Researcher: The starting design is a 77-residue minibinder against a CHAD domain-containing protein from Actinobaculum.

Target: MAAKLAVATFAKERRPMGKIRLIRQVFKLAKRLGPAALIVATKYGPKLQELIKSNPTAVNKITDRLHQVVQSKEQNSNSPKGLAERTRVLKEQVTYLYASANTAEVAKQASEWRAKLDSIDRSIPVLAAMSRSKRGPERKALSKRLDALSEEIMAASLADDIEDAEFEEEWKNRAE

Starting binder: SDEEEFRRLTKAYHELVDQLRKADKEEAEEIFEKYDEVAAELIRVLIRMFEKGRSYPPSDAEGAEELEAEVRELLRR

Backbone model:
């Protein structure tokens, strides 16, 4: 009885299912965002596997950010109000990316994405005032732009977050 | 160029909005027909500029300063 319980406890603590589920969730979310995000998840897969063991909090934060954008994309309609909410969520992600940027190139990219999102924000009142029977194509076109921006921004954010978490672990190990 | 067309359409848009502010109900219906045309074209020009990898209006010092201010506020917490 006690030996079986001890083995079950060890198996639970060493169970790869939690690690496999977390990695699978990152890939599932990246796939729902698009090919660029999936490519980044694939490229950083080995580093992500190491981080799940050494810094699971960082991996959970990465997953939460991906999930927030995927939910925003999938749960919001293409109405002007839905497009505005998607834009707001992406602006928040760009702000975090700018704050975490380790290079001028990443910071410049974040600024350029912010300018595009601001342009979409300014376009939404214009769209909203169009007659409902005539704004369908423009709603779809803006939604496709937000889809592309979601993919691009989150692909860059995923790479940056994994690199930042890896640097944190390297510093921790060196201090020991 | 797409930038010239965007400026033209933005001007036309603002003129129509000004007309709508002054219009009665019957006048507004006629102005809204033109509004729908200008608005659709304006959004399509924006999308063409995005497909070419551009933003409009371009990123500038004020936009970069706003982003830096937002970052400073975030980090202050």
């Amino acid at each position: 009885m006690a030996a079986k319980l001890a083995v079950a406890t060890f198996a639970k603590e060493r169970r790869p299912m939690g690690k496999i589920r977390l990695i699978r969730q990152v890939f599932k979310l990246a796939k729902r965002l698009g090919p660029a995000a999936l490519i980044v998840a694939t490229k950083y897969g080995p580093k992500l596997q190491e981080l799940i063991k050494s810094n699971p909090t960082a991996v959970n934060k990465i997953t939460d950010r991906l999930h927030q954008v995927v939910q925003s994309k999938e749960q919001n309609s293409n109405s002007p109000k839905g497009l505005a909410e998607r834009t707001r969520v992406l602006k928040e992600q760009v702000t975090y990316l700018y704050a975490s940027a380790n290079t001028a190139e990443v910071a410049k990219q974040a600024s350029e994405w912010r300018a595009k999102l601001d342009s979409i924000d300014r376009s939404i009142p214009v769209l909203a005032a169009m007659s409902r029977s005539k704004r369908g194509p423009e709603r779809k076109a803006l939604s496709k732009r937000l889809d592309a921006l979601s993919e691009e921004i989150m692909a860059a954010s995923l790479a940056d977050d994994i690199e930042d978490a890896e640097f944190e672990e390297e510093w921790k190990n060196r201090a020991e | 160029s797409d930038e010239e067309e965007f400026r033209r359409l933005t001007k036309a848009y603002h003129e129509l909005v000004d007309q709508l502010r002054k219009a009665d109900k019957e006048e507004a219906e006629e102005i809204f027909e033109k509004y729908d045309e200008v608005a659709a074209e304006l959004i399509r020009v924006l999308i063409r500029m995005f497909e070419k990898g551009r933003s409009y209006p371009p990123s500038d010092a004020e936009g970069a300063e706003e982003l830096e201010a937002e970052v400073r506020e975030l980090l202050r917490r």

How does it sit?

Modeller: Every structure and binding effect here is a prediction, plausible perhaps, but not measured. The binder's second helix supplies most of the interface. Its Ala39, Ile43 and Phe50 meet the target's Met130, Leu127 and Ile120, respectively, with polar contacts alongside. The first helix touches target Val126, and the third lies against target Thr95, Tyr96 and Tyr98. This design is our reference until a change improves on it.

Researcher: The first trial is D36E. Binder Asp36, in the second helix, hydrogen-bonds to the backbone and side chain of target Ser131 and rests against Lys134. What happens?

Modeller: The change is predicted to weaken binding greatly, and no reliable pose emerges. The charge is unchanged, so glutamate's extra carbon probably spoils the hydrogen-bond geometry.

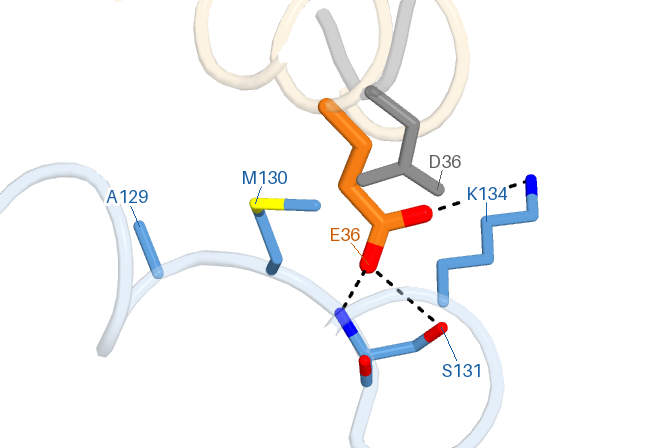
D36E, with the old side chain gray, the new one orange, and target Ala129, Met130, Ser131 and Lys134 blue. Dashes in these pictures mark polar contacts in a single prediction; a bond that most other predictions lack is treated as absent in the text.

Researcher: What about E51Q? Binder Glu51, late in the second helix, only grazes target Arg145.

Modeller: It is strongly disfavored by the calculation, leaving the placement uncertain. Glutamine has a similar size but no charge, which suggests that attraction to Arg145 matters even with little contact.

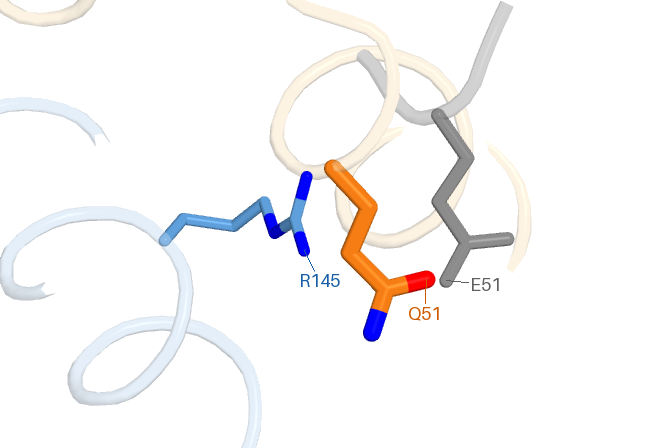
E51Q overlaid on the reference pose, near target Arg145.

Researcher: L74V shortens a third-helix leucine that lies against target Tyr96.

Modeller: It comes out about level in silico, so the reference stays. Valine has no lasting target contact, the pose shifts, and binder Leu67 leaves target Tyr98 and Ser111. Those contacts may contribute little.

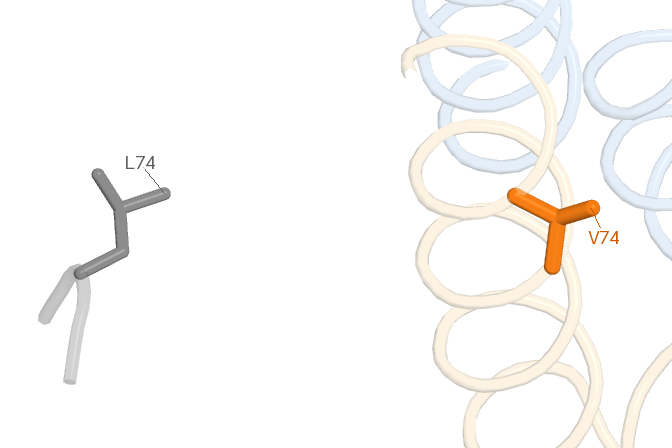
L74V, with the old binder overlaid on the new pose.

Researcher: E51R puts a positive charge where the binder's glutamate brushes target Arg145.

Modeller: That is expected to hurt badly. There is no dependable pose, but repulsion between the two arginines is a reasonable explanation.

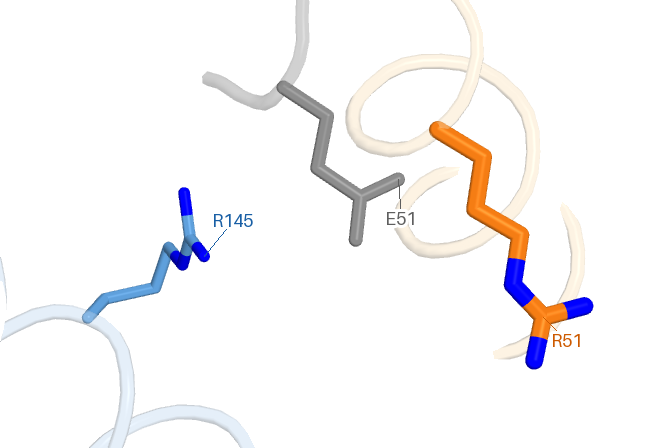
E51R overlaid on the reference pose, beside target Arg145.

Researcher: And D36K, replacing the aspartate that meets target Ser131 and Lys134?

Modeller: It is far inferior by the score, with no convincing placement. Lysine cannot accept hydrogen bonds as aspartate does, and it may repel Lys134.

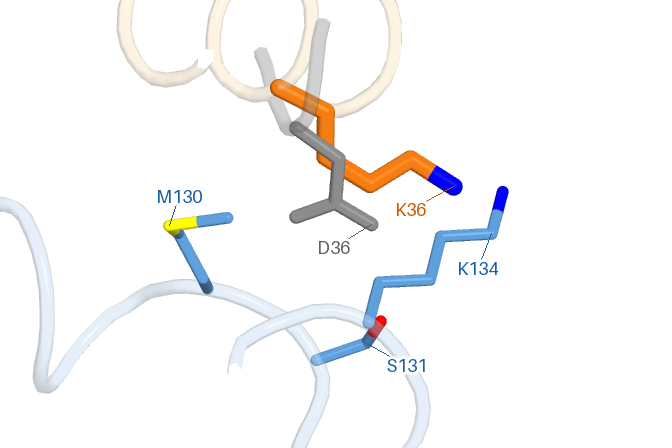
D36K overlaid on the reference pose, with target Met130, Ser131 and Lys134.

Researcher: I43Y changes the second-helix isoleucine nestled against target Leu127, Glu138 and Leu142.

Modeller: It underperforms severely in silico, and its binding mode is unresolved. The aromatic ring is probably too bulky for this spot.

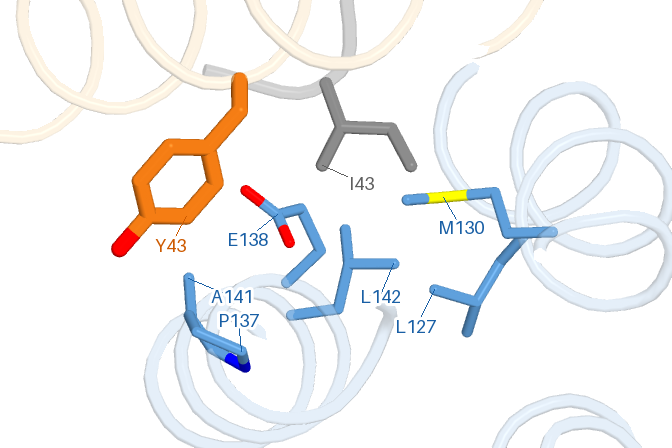
I43Y overlaid on the reference pose, among target Leu127, Met130, Glu138 and Leu142.

Researcher: F50W enlarges the second-helix ring that contacts target Lys116, Ile120 and Arg145.

Modeller: Predicted binding is essentially unchanged, and phenylalanine stays. Tryptophan trades target Ile120 for Leu149 as the pose shifts. Binder Glu51 gains a salt bridge to target Arg145 and binder Tyr56 reaches target Arg122, while binder Leu67 loses contacts. Gains and losses may cancel.

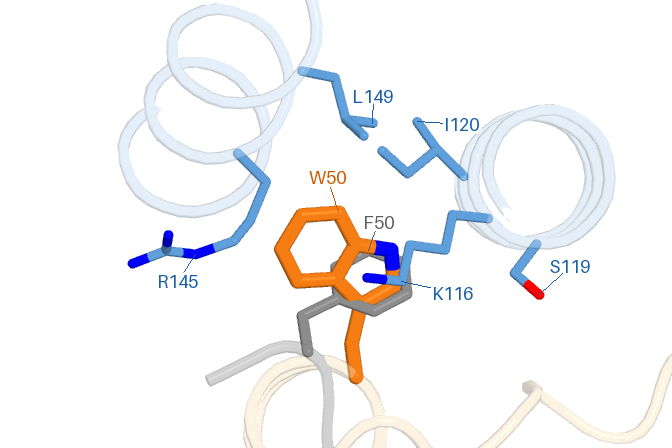
F50W with target Lys116, Ile120, Arg145 and Leu149.

Researcher: How does G53Y fare? That glycine, in the loop after the binder's second helix, hardly reaches target Lys116.

Modeller: It is predicted to weaken binding sharply, and gives no trustworthy pose. The loop may need a backbone shape that glycine adopts more easily.

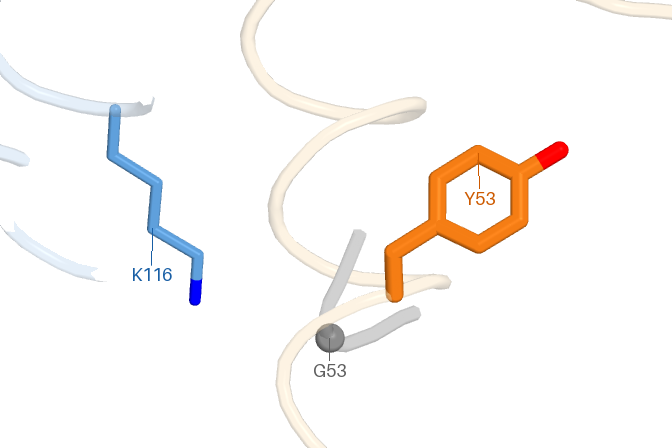
G53Y overlaid on the reference pose, near target Lys116.

Researcher: In the same loop, P57L replaces a proline resting on target Arg122.

Modeller: The calculation heavily disfavors it and cannot place the binder with confidence. Proline restricts the backbone, so losing it may loosen the loop.

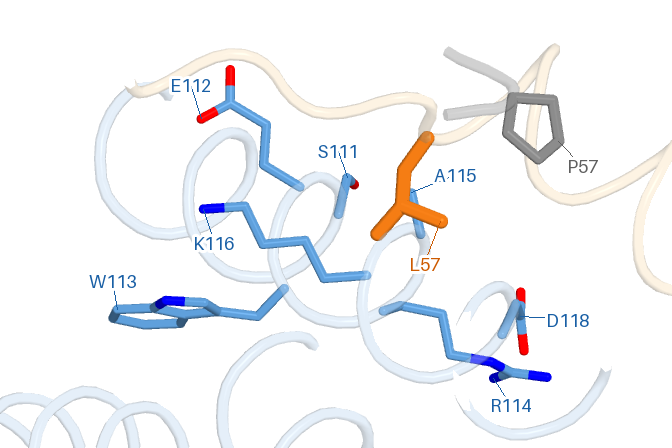
P57L overlaid on the reference pose, with target Arg114, Ala115 and Asp118.

Researcher: A40L adds bulk where a second-helix alanine touches target Glu138.

Modeller: It is expected to hurt a great deal, and the pose is doubtful. Leucine could crowd the charged glutamate and hold the helices apart.

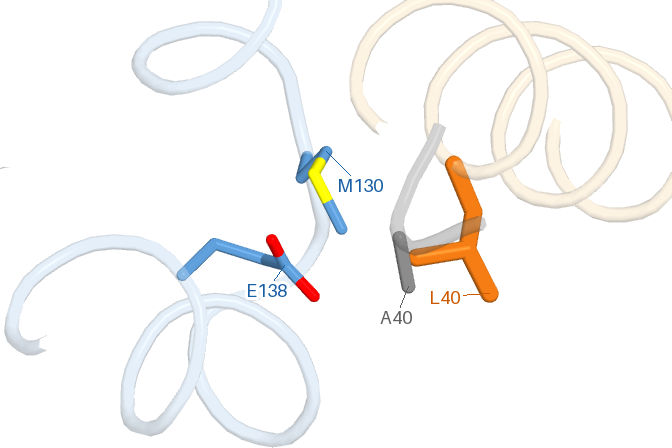
A40L with target Met130 and Glu138.

Researcher: One turn along, R44D replaces the arginine that forms a salt bridge with target Glu138.

Modeller: It is much inferior by the score, without a settled pose. An attractive pair presumably becomes two acids that repel each other.

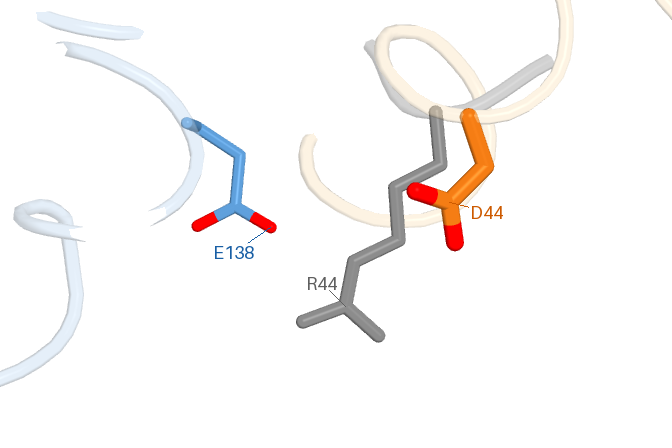
R44D overlaid on the reference pose, beside target Glu138.

Researcher: What of Y13Q? Binder Tyr13, in the first helix, leans on target Val126.

Modeller: It underperforms by a wide margin in silico, and no clear arrangement emerges. The current pose may rely on the ring covering that valine.

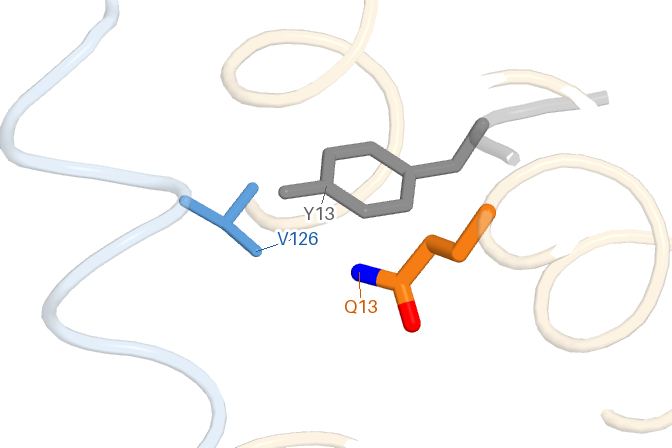
Y13Q overlaid on the reference pose, near target Val126.

Researcher: I43E puts an acid where the binder's isoleucine meets target Leu127, Glu138 and Leu142.

Modeller: Predicted binding is far weaker, with no credible pose. Burying a negative charge beside two leucines and another glutamate is likely to be costly.

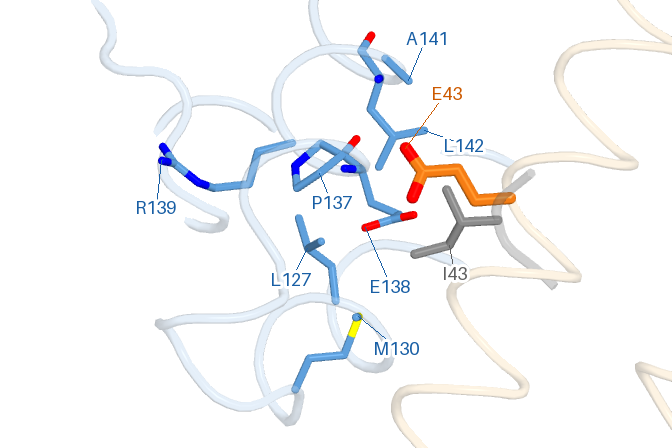
I43E overlaid on the reference pose, among target Leu127, Met130, Glu138 and Leu142.

Researcher: L75R changes a third-helix leucine that has no consistent contact with the target.

Modeller: It is predicted to strengthen binding greatly and becomes the reference. Arg75 hydrogen-bonds to the backbone of target Ala129 and lies against Ser131. The pose shifts, bringing binder Leu46, Tyr56 and Glu68 onto target Ser123, Arg122 and Pro125, respectively. Binder Tyr35 gives up its hydrogen bond to target Val126 and its contact with Met130. Arginine's long reach and hydrogen-bond donors may anchor the third helix at this site.

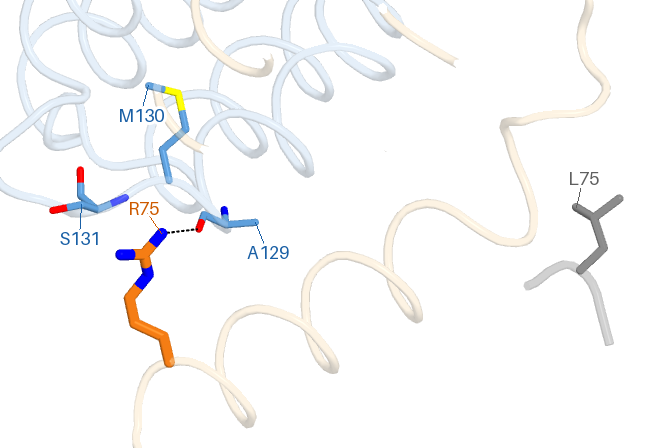
L75R, with the old binder overlaid on the new pose, near target Ala129, Met130 and Ser131.

Researcher: With Arg75 in place, Y13E replaces the tyrosine that still touches target Val126.

Modeller: It is strongly favored by the calculation and is carried forward. Glu13 only skims target Arg122, while binder Leu46, Tyr56 and Arg72 gain contacts with target Arg122, Asp118 and Ala128, respectively. Binder Phe50 loses target Ser119. Perhaps the shifted pose no longer needs the ring and benefits from an acid near Arg122. Glutamine appeared only in the earlier background, so charge alone cannot be credited for the difference between them.

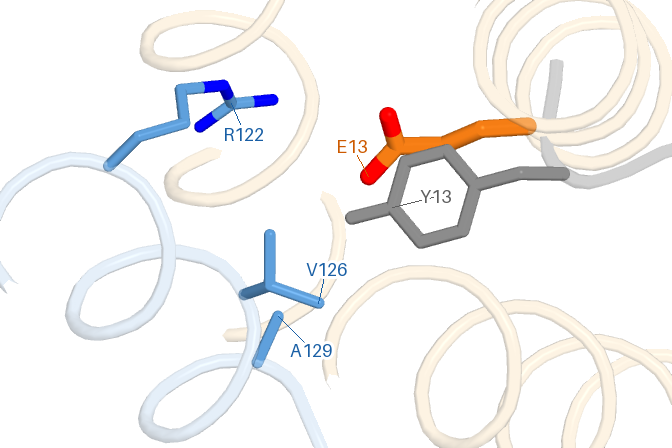
Y13E with target Arg122, Val126 and Ala129.

Researcher: How does D36E do on this reference? Binder Asp36 hydrogen-bonds to the backbone of target Ser131 and sits against Ser131 and Lys134.

Modeller: Again it is expected to hurt severely, leaving no reliable pose. Aspartate's shorter reach seems to matter in both arrangements.

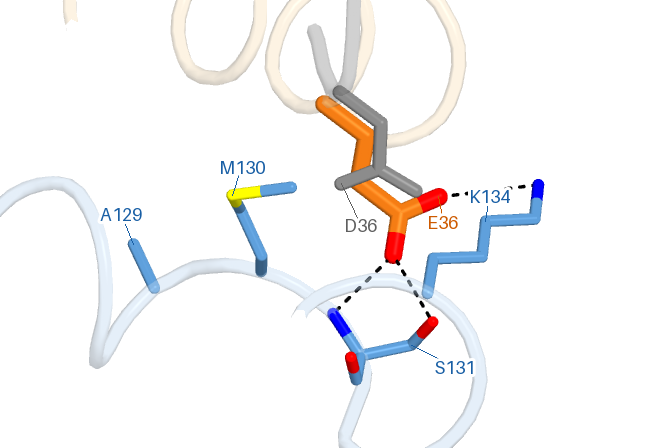
D36E beside target Ala129, Met130, Ser131 and Lys134.

Researcher: And I43Y here? Binder Ile43 now touches target Ser123, Val126, Leu127, Glu138 and Leu142.

Modeller: It is inferior by the score, though less drastically than before. Tyrosine keeps all those partners except Val126. However, binder Arg44 loses its salt bridge to target Glu138, and binder Ala40 and Ile47 each lose a contact. The ring probably pushes its neighbors away from the target.

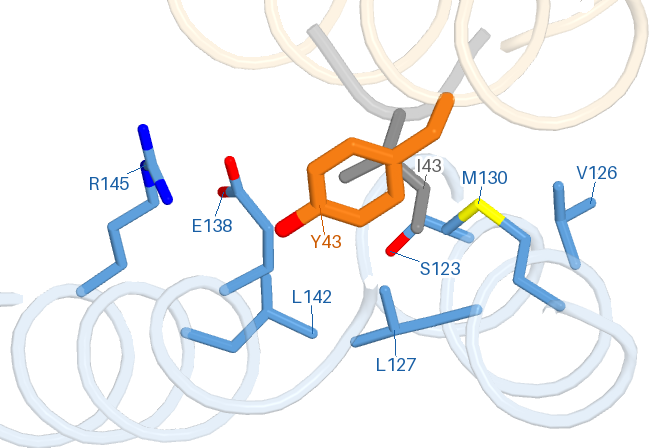
I43Y among target Ser123, Val126, Leu127, Glu138 and Leu142.

Researcher: E51D shortens the binder glutamate, which now forms a salt bridge with target Arg145.

Modeller: It is expected to help, and becomes the reference. Aspartate keeps the bridge, and binder Tyr56 gains target Ser119, while binder Ala40 and Ile43 lose target Glu138 and Leu142, respectively. A need for negative charge fits every variant here, but the contacts do not clearly explain why shorter is better.

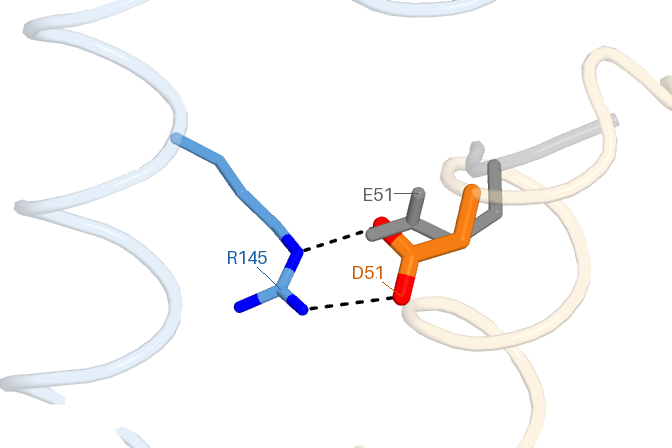
E51D beside target Arg145.

Researcher: Which design is best overall?

Modeller: The one carrying Y13E+E51D+L75R. It far outperforms the start in silico, and its interface is confidently predicted. In that complex, binder Glu13 and Glu68 both form salt bridges with target Arg122.

Final binder: SDEEEFRRLTKAEHELVDQLRKADKEEAEEIFEKYDEVAAELIRVLIRMFDKGRSYPPSDAEGAEELEAEVRELRRR

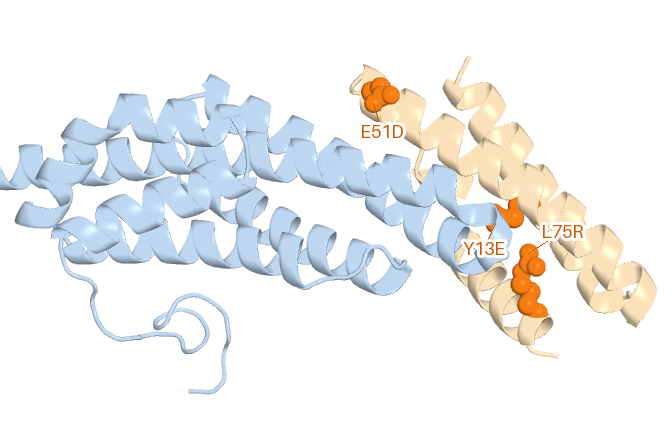
The final complex, with the target pale blue, the binder pale orange, and the side chains of Y13E+E51D+L75R as orange spheres.

Researcher: So what does this target want from a binder?

Modeller: The predictions favor a closely fitted hydrophobic face on the second helix. That means isoleucine at binder position 43 against target Val126 and Leu127, a small residue at 40, and an aromatic at 50, where phenylalanine and tryptophan fare alike.

Around that face, they favor matched polar groups. Binder Asp36 and Arg75 hydrogen-bond to the target backbone at Ser131 and Ala129, and binder Arg44 pairs with target Glu138. An acid at binder position 51, preferably aspartate, faces target Arg145. With Arg75 present, glutamate at 13 suits target Arg122.

They disfavor a longer side chain at binder position 36, a bulky ring or an acid at 43, leucine at 40, reversed charge at 44, and loss of the negative charge at 51. In the binder's loop, they favor keeping Gly53 and Pro57 over the larger replacements tried.